The target is a Fis family transcriptional regulator from Spirochaetales.

Target sequence: MKEKGQSFSEFMVEQGLYEEAQELAAKKILIYQLEAEMKNQNISKNEMAKRLNTSRSAVNNILDTAYNSSIGSLEKMAYALGKRISITLQ

Starting antibody Fv, numbered sequentially along each chain: VH: EVQLVESGGGLVQPGGSLRLSCAASGFTISSYDIHWVRQAPGKGLEWVASIYVGGGYISYADSVKGRFTISADTSKNTAYLQMNSLRAEDTAVYYCARSPDPPNGIIYDYSLFAYWGQGTLVTVSS VL: DIQMTQSPSSLSASVGDRVTITCRASQSISGYLAWYQQKPGKAPKLLIYSTDKLQSGVPSRFSGSRSGTDFTLTISSLQPEDFATYYCQQGDGGKQTITFGQGTKVEIK

This is the structural model for those sequences.
Amino acid sequence: MKEKGQSFSEFMVEQGLYEEAQELAAKKILIYQLEAEMKNQNISKNEMAKRLNTSRSAVNNILDTAYNSSIGSLEKMAYALGKRISITLQ
Amino acid sequence: EVQLVESGGGLVQPGGSLRLSCAASGFTISSYDIHWVRQAPGKGLEWVASIYVGGGYISYADSVKGRFTISADTSKNTAYLQMNSLRAEDTAVYYCARSPDPPNGIIYDYSLFAYWGQGTLVTVSS
Amino acid sequence: DIQMTQSPSSLSASVGDRVTITCRASQSISGYLAWYQQKPGKAPKLLIYSTDKLQSGVPSRFSGSRSGTDFTLTISSLQPEDFATYYCQQGDGGKQTITFGQGTKVEIK
């Protein structure tokens, strides 16, 4: 089932990234930072699911680079960790 | 250059109201968290309220909930703090502040105060 | 709420001294402690974020560290421009609570 809202790929095109390799690299970095932050805060995937009012399997999907997650889902996860998402190409 | 300029401070009686403005330049206000932090004379810093227009998030300190309202007008690139039912203990310099630029990663800490305005003094006195 | 207790509340020091300021959290936090410097009549300035990372433009004589719930700001060789009040600030870590320590005033001896 497709997530509602703007996909990560659509968000990246909006930010001026057109190459698939650049999108994948940015997504991998984002997911790595979200996972590292969960470890840093000692938050399990089960606890993240509670914070997002969703299932553990949905959390796994958000953290899966191959899944076409919405930017809104990624932003909610970042927010639950005290973070915002901002992609700057520098 | 990132700049934040507060205005709207002044002398007001207890129970009165004031609206503070935070005019932003050098960045688009909807892309960052904007905070109000206050400092009573001779005292420490106290966080008051935050807004993130891009995600629709607003939060308040318990000491001001129900009395203060944070808002933003993106067409004017300006944030506001509407202060109602003012009390003597609200007397302070009010700073507006912005969250940091993202570091070499993609996520940033929205609870940090990387850029600050000069502050505007609010005095609540009979 | 997480409470941040700074110590000392004030200290006197000479140029060239090593200065250490401690901030203790009332419970374990994720390591999102920040340090700010404030001079009289001026807005605070962010020095350190994420416990030990220097904000852009901050001199390397400033450093941060952590041991358990104790966080430390160190100025390795105090300079005339470092006489100020320093605040720690707890980063929310997902709890949406932002709190500052009471402040530490660093004065010239």

All structures and binding effects described here are computer predictions rather than measurements.

## Variant 1: Gly105, Tyr32 and Gln96

Is changing heavy-chain glycine 105 to tyrosine, light-chain tyrosine 32 to arginine and light-chain glutamine 96 to lysine expected to enhance or reduce affinity? Gly105 grazes the target, Tyr32 hydrogen-bonds to target Glu37 and lies against Lys83, and Gln96 rests on target Tyr79.

Prediction: Expected to reduce it. No reliable bound structure emerges, so the cause is uncertain, though arginine may be repelled by target Lys83.

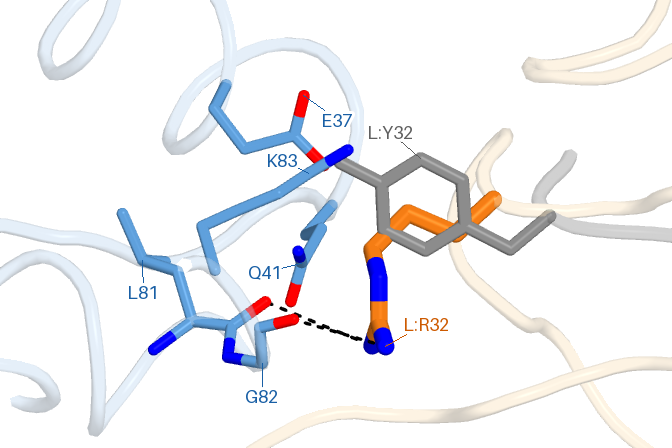
Light-chain tyrosine 32 to arginine near target Glu37 and Lys83, with the old side chain gray, the new one orange and target residues blue. Here and below, any dashes link polar atoms that lie close in one sampled model; only those that persist from model to model count as bonds in the text.

## Variant 2: Tyr108 and Tyr110

Would heavy-chain tyrosine 108 to serine and tyrosine 110 to phenylalanine be a step backward? Tyr108 pairs backbones with target Arg84 and touches Ser86. Tyr110 covers target Tyr79 and Gly82 through Arg84, with two hydrogen bonds to the target's backbone.

Prediction: Yes, modelled binding worsens. The complex is too uncertain to inspect, but serine probably cannot replace the ring's broad contact.

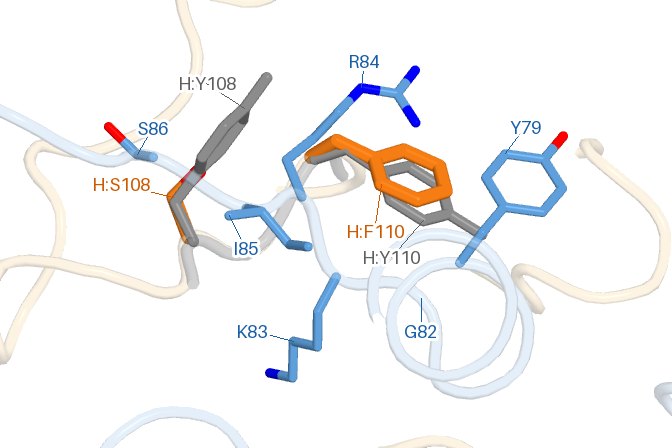
Heavy-chain tyrosine 108 to serine and tyrosine 110 to phenylalanine, with target Tyr79, Arg84 and Ser86.

## Variant 3: Tyr52, Tyr110 and Tyr32

Do heavy-chain tyrosine 52 to arginine, heavy-chain tyrosine 110 to isoleucine and light-chain tyrosine 32 to valine undermine what the parent sequence does well? Tyr52 and Tyr110 both touch target Arg84, while Tyr32 bonds to target Glu37.

Prediction: Yes, they undermine it, and no clear placement is found. An arginine beside target Arg84 is a plausible source of repulsion.

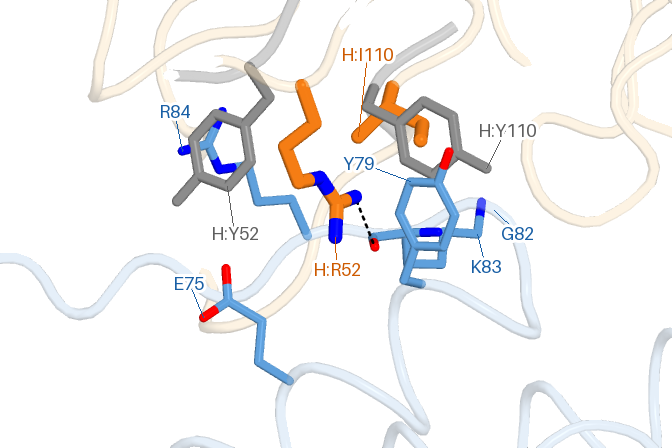
Heavy-chain tyrosine 52 to arginine and tyrosine 110 to isoleucine, with target Tyr79, Lys83 and Arg84.

## Variant 4: Pro102 and Tyr108

Should heavy-chain proline 102 to isoleucine and tyrosine 108 to tryptophan raise or lower affinity? Both original residues sit in CDR-H3, the third heavy-chain binding loop, and touch target Ser86.

Prediction: Expected to lower it. With no dependable structure, we can only guess that losing proline loosens the loop or that tryptophan crowds the target's strand.

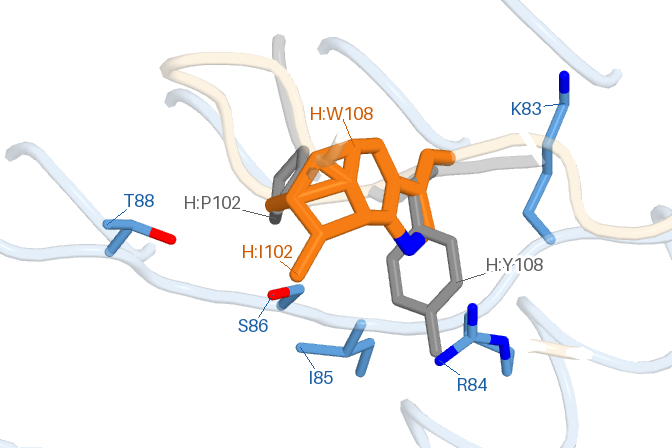
Heavy-chain proline 102 to isoleucine and tyrosine 108 to tryptophan, with target Arg84 and Ser86.

## Variant 5: Asp33, Tyr108 and Tyr32

Would heavy-chain aspartate 33 to histidine, heavy-chain tyrosine 108 to phenylalanine and light-chain tyrosine 32 to leucine set the binder back? Asp33 forms a salt bridge with target Arg84, Tyr108 lies against that arginine, and Tyr32 reaches target Glu37.

Prediction: Yes, computed binding weakens, and the binding mode is unresolved. Histidine lacks the negative charge for the salt bridge, which may contribute.

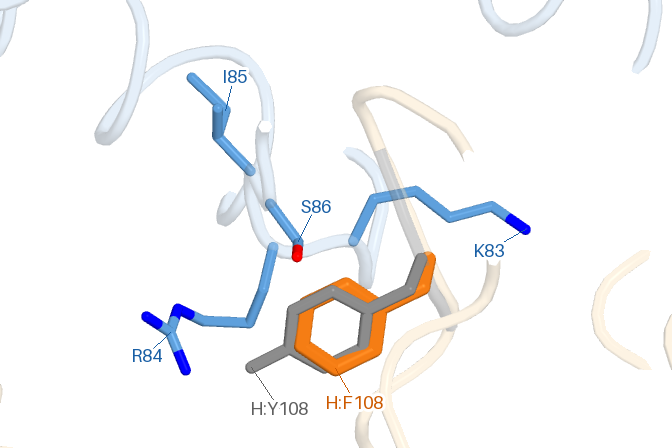
Heavy-chain tyrosine 108 to phenylalanine beside target Arg84, Ile85 and Ser86.

## Variant 6: Tyr52, Gly94 and Gln96

Do heavy-chain tyrosine 52 to aspartate, light-chain glycine 94 to histidine and light-chain glutamine 96 to valine erode the parent sequence's fit? Tyr52 leans on target Arg84, Gly94 skims target Ala80 through Gly82, and Gln96 meets target Tyr79.

Prediction: Yes, the variant fares worse, with no trustworthy complex to explain why. Aspartate could complement Arg84, but any benefit fails to show in this combination.

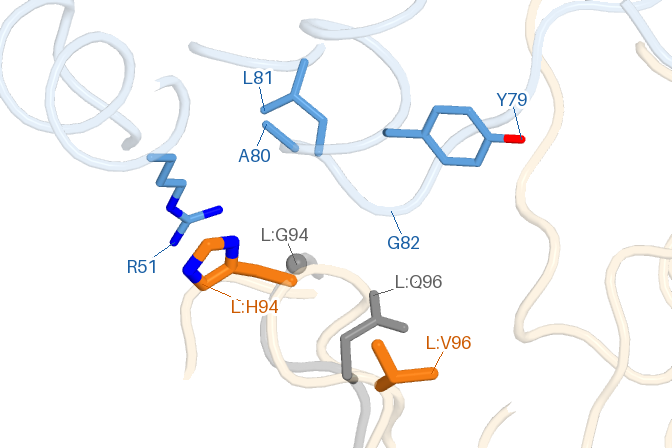
Light-chain glycine 94 to histidine and glutamine 96 to valine, with target Arg51, Tyr79 and Ala80.

## Variant 7: Tyr57, Tyr108 and Gly94

Are heavy-chain tyrosine 57 to arginine, heavy-chain tyrosine 108 to arginine and light-chain glycine 94 to serine likely to enhance or reduce affinity? The tyrosines contact target Tyr79 and Arg84, respectively, while Gly94 makes only glancing contact.

Prediction: Expected to reduce it. The antibody's placement is uncertain, but two added positive charges may suit the patch around target Lys83 and Arg84 poorly.

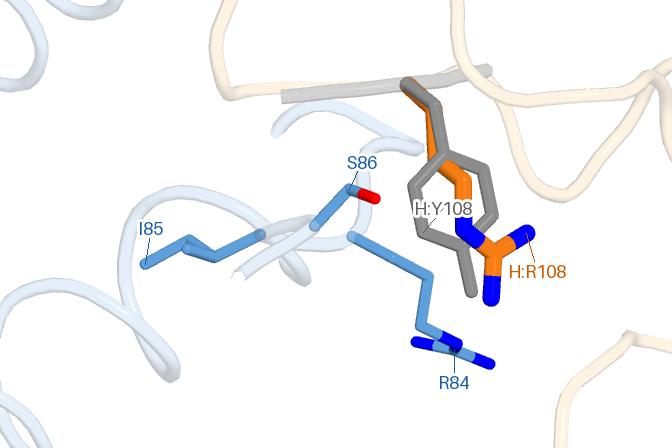
Heavy-chain tyrosine 108 to arginine beside target Arg84, Ile85 and Ser86.

## Variant 8: Ile106, Tyr32 and Gly91

Would heavy-chain isoleucine 106 to asparagine, light-chain tyrosine 32 to tryptophan and light-chain glycine 91 to methionine be a step backward? Ile106 nestles against target Ile29, Leu30 and Ile87 and pairs backbones with Ser86. Tyr32 contacts target Glu37 and Lys83, while Gly91 has no stable contact.

Prediction: No, a step forward, and this becomes the parent sequence.

Asn106 keeps the backbone pairing and touches target Leu30 and Gln33. Trp32 preserves tyrosine's contacts, including the hydrogen bond, and Met91 reaches target Gly82. Heavy-chain Tyr108 adds contact with target Ile85, and light-chain Gln96 bonds to the backbone of target Tyr79, although heavy-chain Tyr110 loses both hydrogen bonds. The larger light-chain residues may fill the interface better, but no substitution can be credited alone.

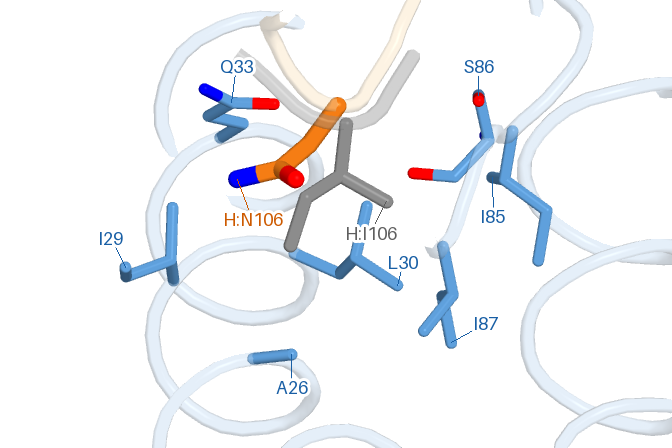
Heavy-chain isoleucine 106 to asparagine, with target Ile29, Leu30, Gln33 and Ser86.

## Variant 9: Tyr110, Ser30 and Gly94

Do heavy-chain tyrosine 110 to asparagine, light-chain serine 30 to arginine and light-chain glycine 94 to aspartate undermine the new parent sequence? Tyr110 still spans target Tyr79 and Gly82 through Arg84. Ser30 touches target Gln41, and Gly94 brushes target Arg51 and Ala80.

Prediction: Yes, severely, and no credible complex remains to identify a cause. Polar asparagine may pack poorly against the hydrocarbon stems of target Lys83 and Arg84.

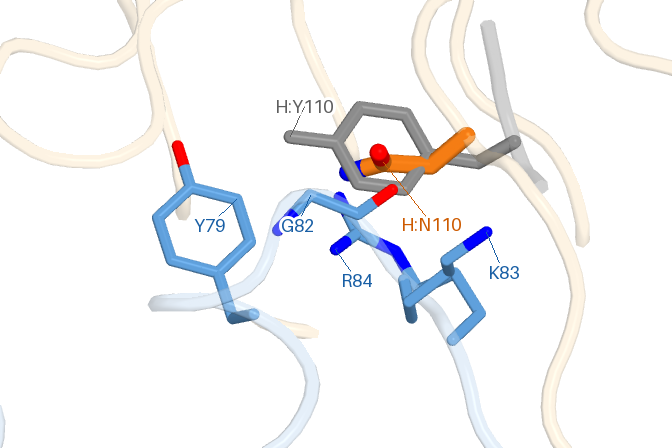
Heavy-chain tyrosine 110 to asparagine, with target Tyr79, Gly82, Lys83 and Arg84.

## Variant 10: Tyr110 and Trp32

Is pairing heavy-chain tyrosine 110 to proline with light-chain tryptophan 32 to aspartate expected to enhance or reduce affinity? Both rings lie against target Lys83, and Trp32 also hydrogen-bonds to target Glu37.

Prediction: Expected to enhance it, so both substitutions carry forward.

Pro110 touches only target Lys83 and Arg84. Asp32 forms a salt bridge with Lys83 but sits near the like-charged Glu37. Proline may stiffen CDR-H3 in a useful shape, which would help explain why it fares differently from earlier replacements here, though its effect is not isolated.

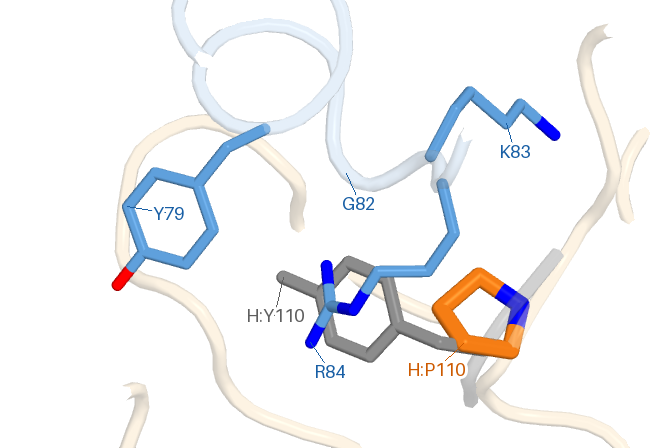
Heavy-chain tyrosine 110 to proline, with target Tyr79, Gly82, Lys83 and Arg84.

## Variant 11: Tyr108 and Gln96

Would heavy-chain tyrosine 108 to isoleucine and light-chain glutamine 96 to histidine cost the binder ground? Tyr108 runs along target Arg84, Ile85 and Ser86, and Gln96 hydrogen-bonds to the backbone of target Tyr79.

Prediction: Yes, modelled binding worsens sharply. Ile108 keeps the backbone pairing but loses target Ile85, and His96 touches Tyr79 without the hydrogen bond. Heavy-chain Ile107 also loses its bond to target Gln33, suggesting that the disturbance spreads along the loop.

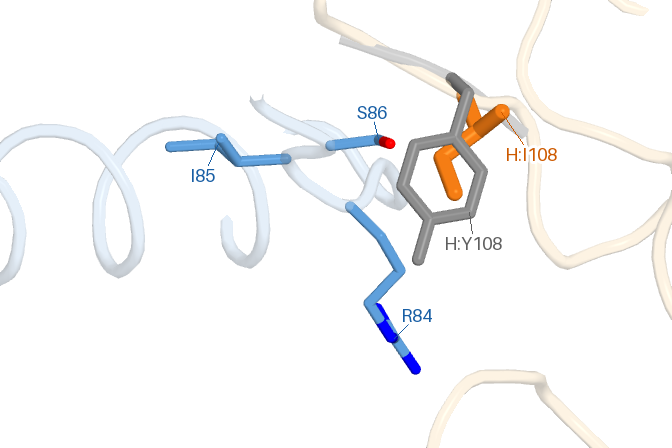
Heavy-chain tyrosine 108 to isoleucine beside target Arg84, Ile85 and Ser86.

## Variant 12: Asp33 and Ile107

Do heavy-chain aspartate 33 to glutamate and isoleucine 107 to valine weaken the parent sequence's hold? Asp33 pairs with target Arg84, and Ile107 sits against target Gln33, Leu34 and Glu37 on a helix.

Prediction: Yes, the computed hold weakens. Glu33 keeps the salt bridge, but Val107 trades target Glu37 for Lys83, and heavy-chain Pro102 leaves target Ser86. Side-chain length seems to matter even when the chemistry is conserved.

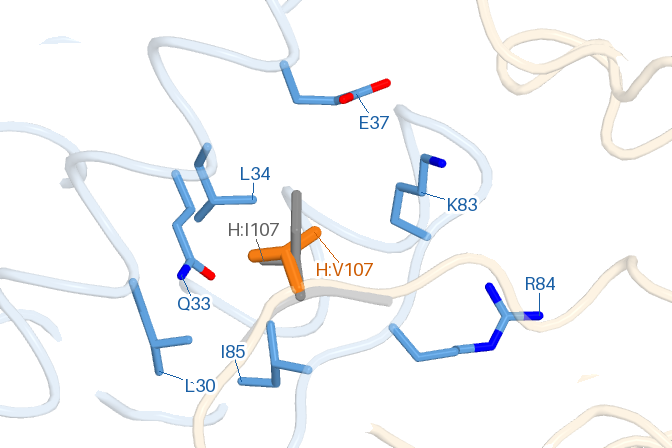
Heavy-chain isoleucine 107 to valine, with target Gln33, Leu34, Glu37 and Lys83.

## Variant 13: Tyr57, Pro110 and Gly93

Should heavy-chain tyrosine 57 to isoleucine, heavy-chain proline 110 to glutamate and light-chain glycine 93 to glutamate raise or lower affinity? Tyr57 rests on target Tyr79, Pro110 on target Lys83 and Arg84, and Gly93 skims target Tyr79 through Gly82.

Prediction: Expected to lower it greatly, with no convincing bound arrangement. Any attraction between glutamate and these basic residues may be outweighed by a changed loop shape or lost packing.

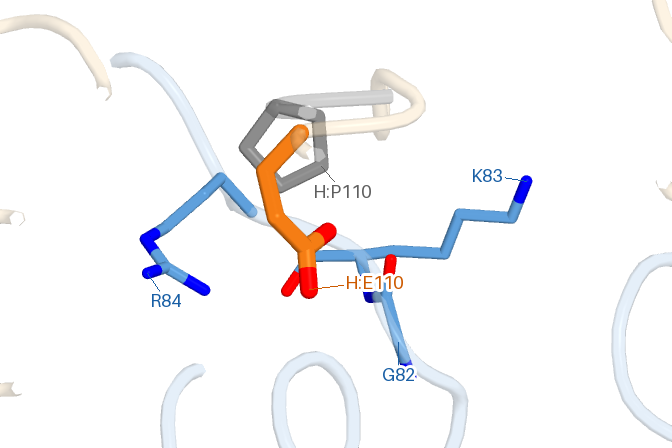
Heavy-chain proline 110 to glutamate, with target Gly82, Lys83 and Arg84.

## Variant 14: Asp33 and Gly94

Would heavy-chain aspartate 33 to isoleucine and light-chain glycine 94 to tyrosine be a step backward? Asp33 supplies the salt bridge to target Arg84, while Gly94 only just reaches target Arg51.

Prediction: Yes, a long step back, leaving the complex undetermined. Isoleucine cannot form the salt bridge, and tyrosine may not fit where the loop had a small, flexible glycine.

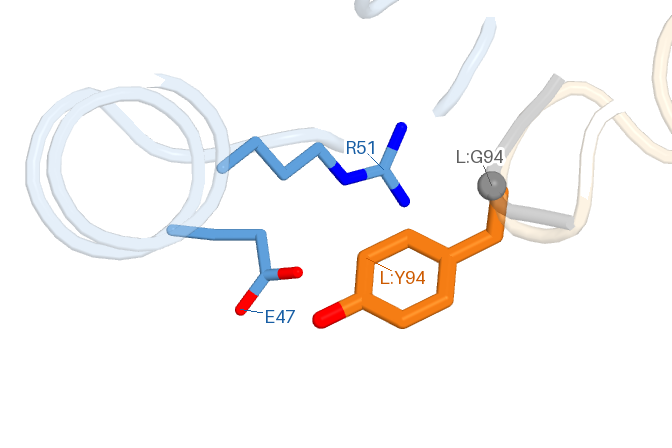
Light-chain glycine 94 to tyrosine, overlaid on the parent sequence's pose, with target Glu47 and Arg51.

## Variant 15: Asn106 and Asp32

Do heavy-chain asparagine 106 to glutamine and light-chain aspartate 32 to tryptophan undermine what the parent sequence does well? Asn106 touches target Leu30 and hydrogen-bonds to Gln33 and Ser86. Asp32 lies between target Lys83 and Glu37.

Prediction: No, they build on it, giving a new parent sequence.

Trp32 again bonds to target Glu37 and lies against Lys83. Gln106 makes only faint contact, while heavy-chain Ile107 gains target Ile85 and heavy-chain Tyr108 loses target Ser86. Relief of the repulsion with Glu37 is a likely contributor. That hints that proline drove the gain in variant 10, though neither variant proves it.

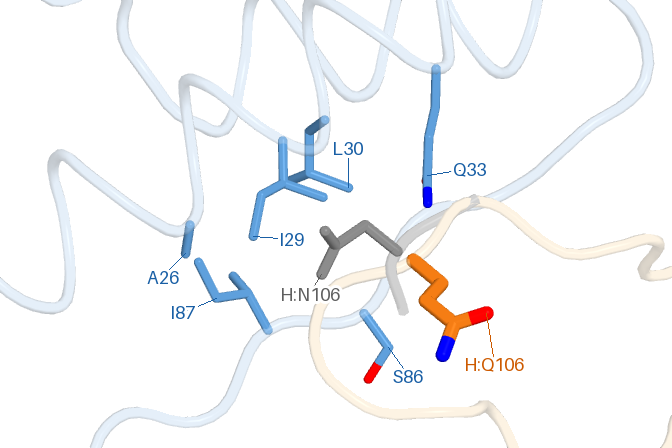
Heavy-chain asparagine 106 to glutamine, with target Leu30, Gln33 and Ser86.

## Variant 16: Asp33 and Ile29

Are heavy-chain aspartate 33 to lysine and light-chain isoleucine 29 to leucine expected to enhance or reduce affinity? Asp33 still pairs with target Arg84, and Ile29 grazes target Asn40.

Prediction: Expected to reduce it substantially. Lys33 finds no lasting contact, and Leu29 remains peripheral. Heavy-chain Tyr57 loses target Glu75, while new bonds from heavy-chain Tyr52 to target Arg84 and heavy-chain Asp109 to target Lys83 fail to compensate. Reversing the charge beside Arg84 is the likeliest cause.

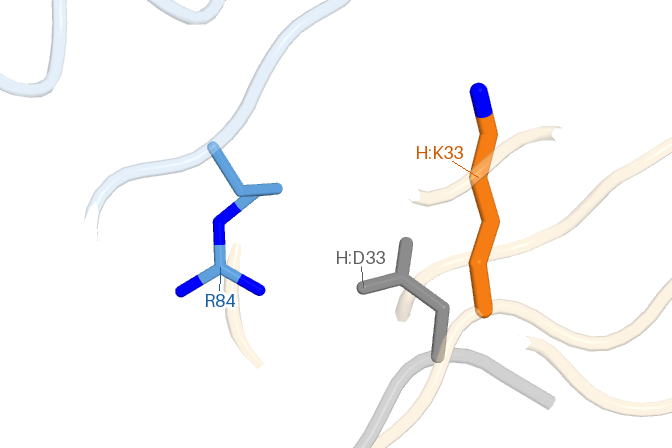
Heavy-chain aspartate 33 to lysine beside target Arg84.

## Variant 17: Asp33 and Tyr108

Would heavy-chain aspartate 33 to threonine and tyrosine 108 to arginine set the binder back? Both original residues hold target Arg84, one by charge and the other by packing and backbone pairing.

Prediction: Yes, computed binding worsens greatly, and no reliable structure results. Arg84 presumably loses its acidic partner while gaining a repulsive neighbor.

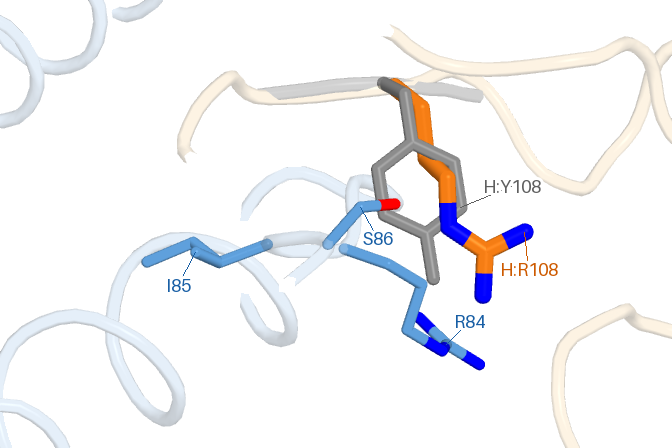
Heavy-chain tyrosine 108 to arginine beside target Arg84, Ile85 and Ser86.

## What this target wants

The best design is variant 15: VH: EVQLVESGGGLVQPGGSLRLSCAASGFTISSYDIHWVRQAPGKGLEWVASIYVGGGYISYADSVKGRFTISADTSKNTAYLQMNSLRAEDTAVYYCARSPDPPNGQIYDPSLFAYWGQGTLVTVSS VL: DIQMTQSPSSLSASVGDRVTITCRASQSISGWLAWYQQKPGKAPKLLIYSTDKLQSGVPSRFSGSRSGTDFTLTISSLQPEDFATYYCQQMDGGKQTITFGQGTKVEIK

It differs from the start by heavy-chain isoleucine 106 to glutamine and tyrosine 110 to proline, and light-chain tyrosine 32 to tryptophan and glycine 91 to methionine. Its predicted binding is far better, with moderate confidence in the modelled interface.

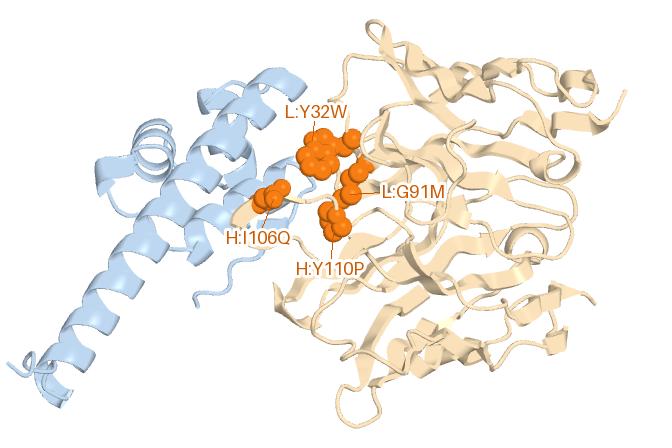
The final complex, with the target pale blue, the binder pale orange and side chains that differ from the start as orange spheres.

The predictions favor surrounding target Arg84 with a short acid at heavy-chain 33, tyrosines at heavy-chain 52 and 108, and proline at heavy-chain 110. CDR-H3 follows the target's strand, with Gly105 and Tyr108 pairing backbones with Ser86 and Arg84. Heavy-chain Ile107 supplies hydrophobic bulk against the nearby helix, whereas position 106 tolerates a polar amide.

On the light chain, they favor a hydrogen-bonding aromatic at 32 for target Glu37 and Lys83, methionine at 91 against target Gly82, and glutamine at 96 for the backbone of target Tyr79. Heavy-chain Tyr57 also holds that tyrosine and bonds to target Glu75.

They disfavor positive charge near target Arg84, replacing heavy-chain Asp33 or Tyr108, and adding side chains at light-chain Gly93 or Gly94. Because every variant combines substitutions, these preferences for individual positions remain inferences.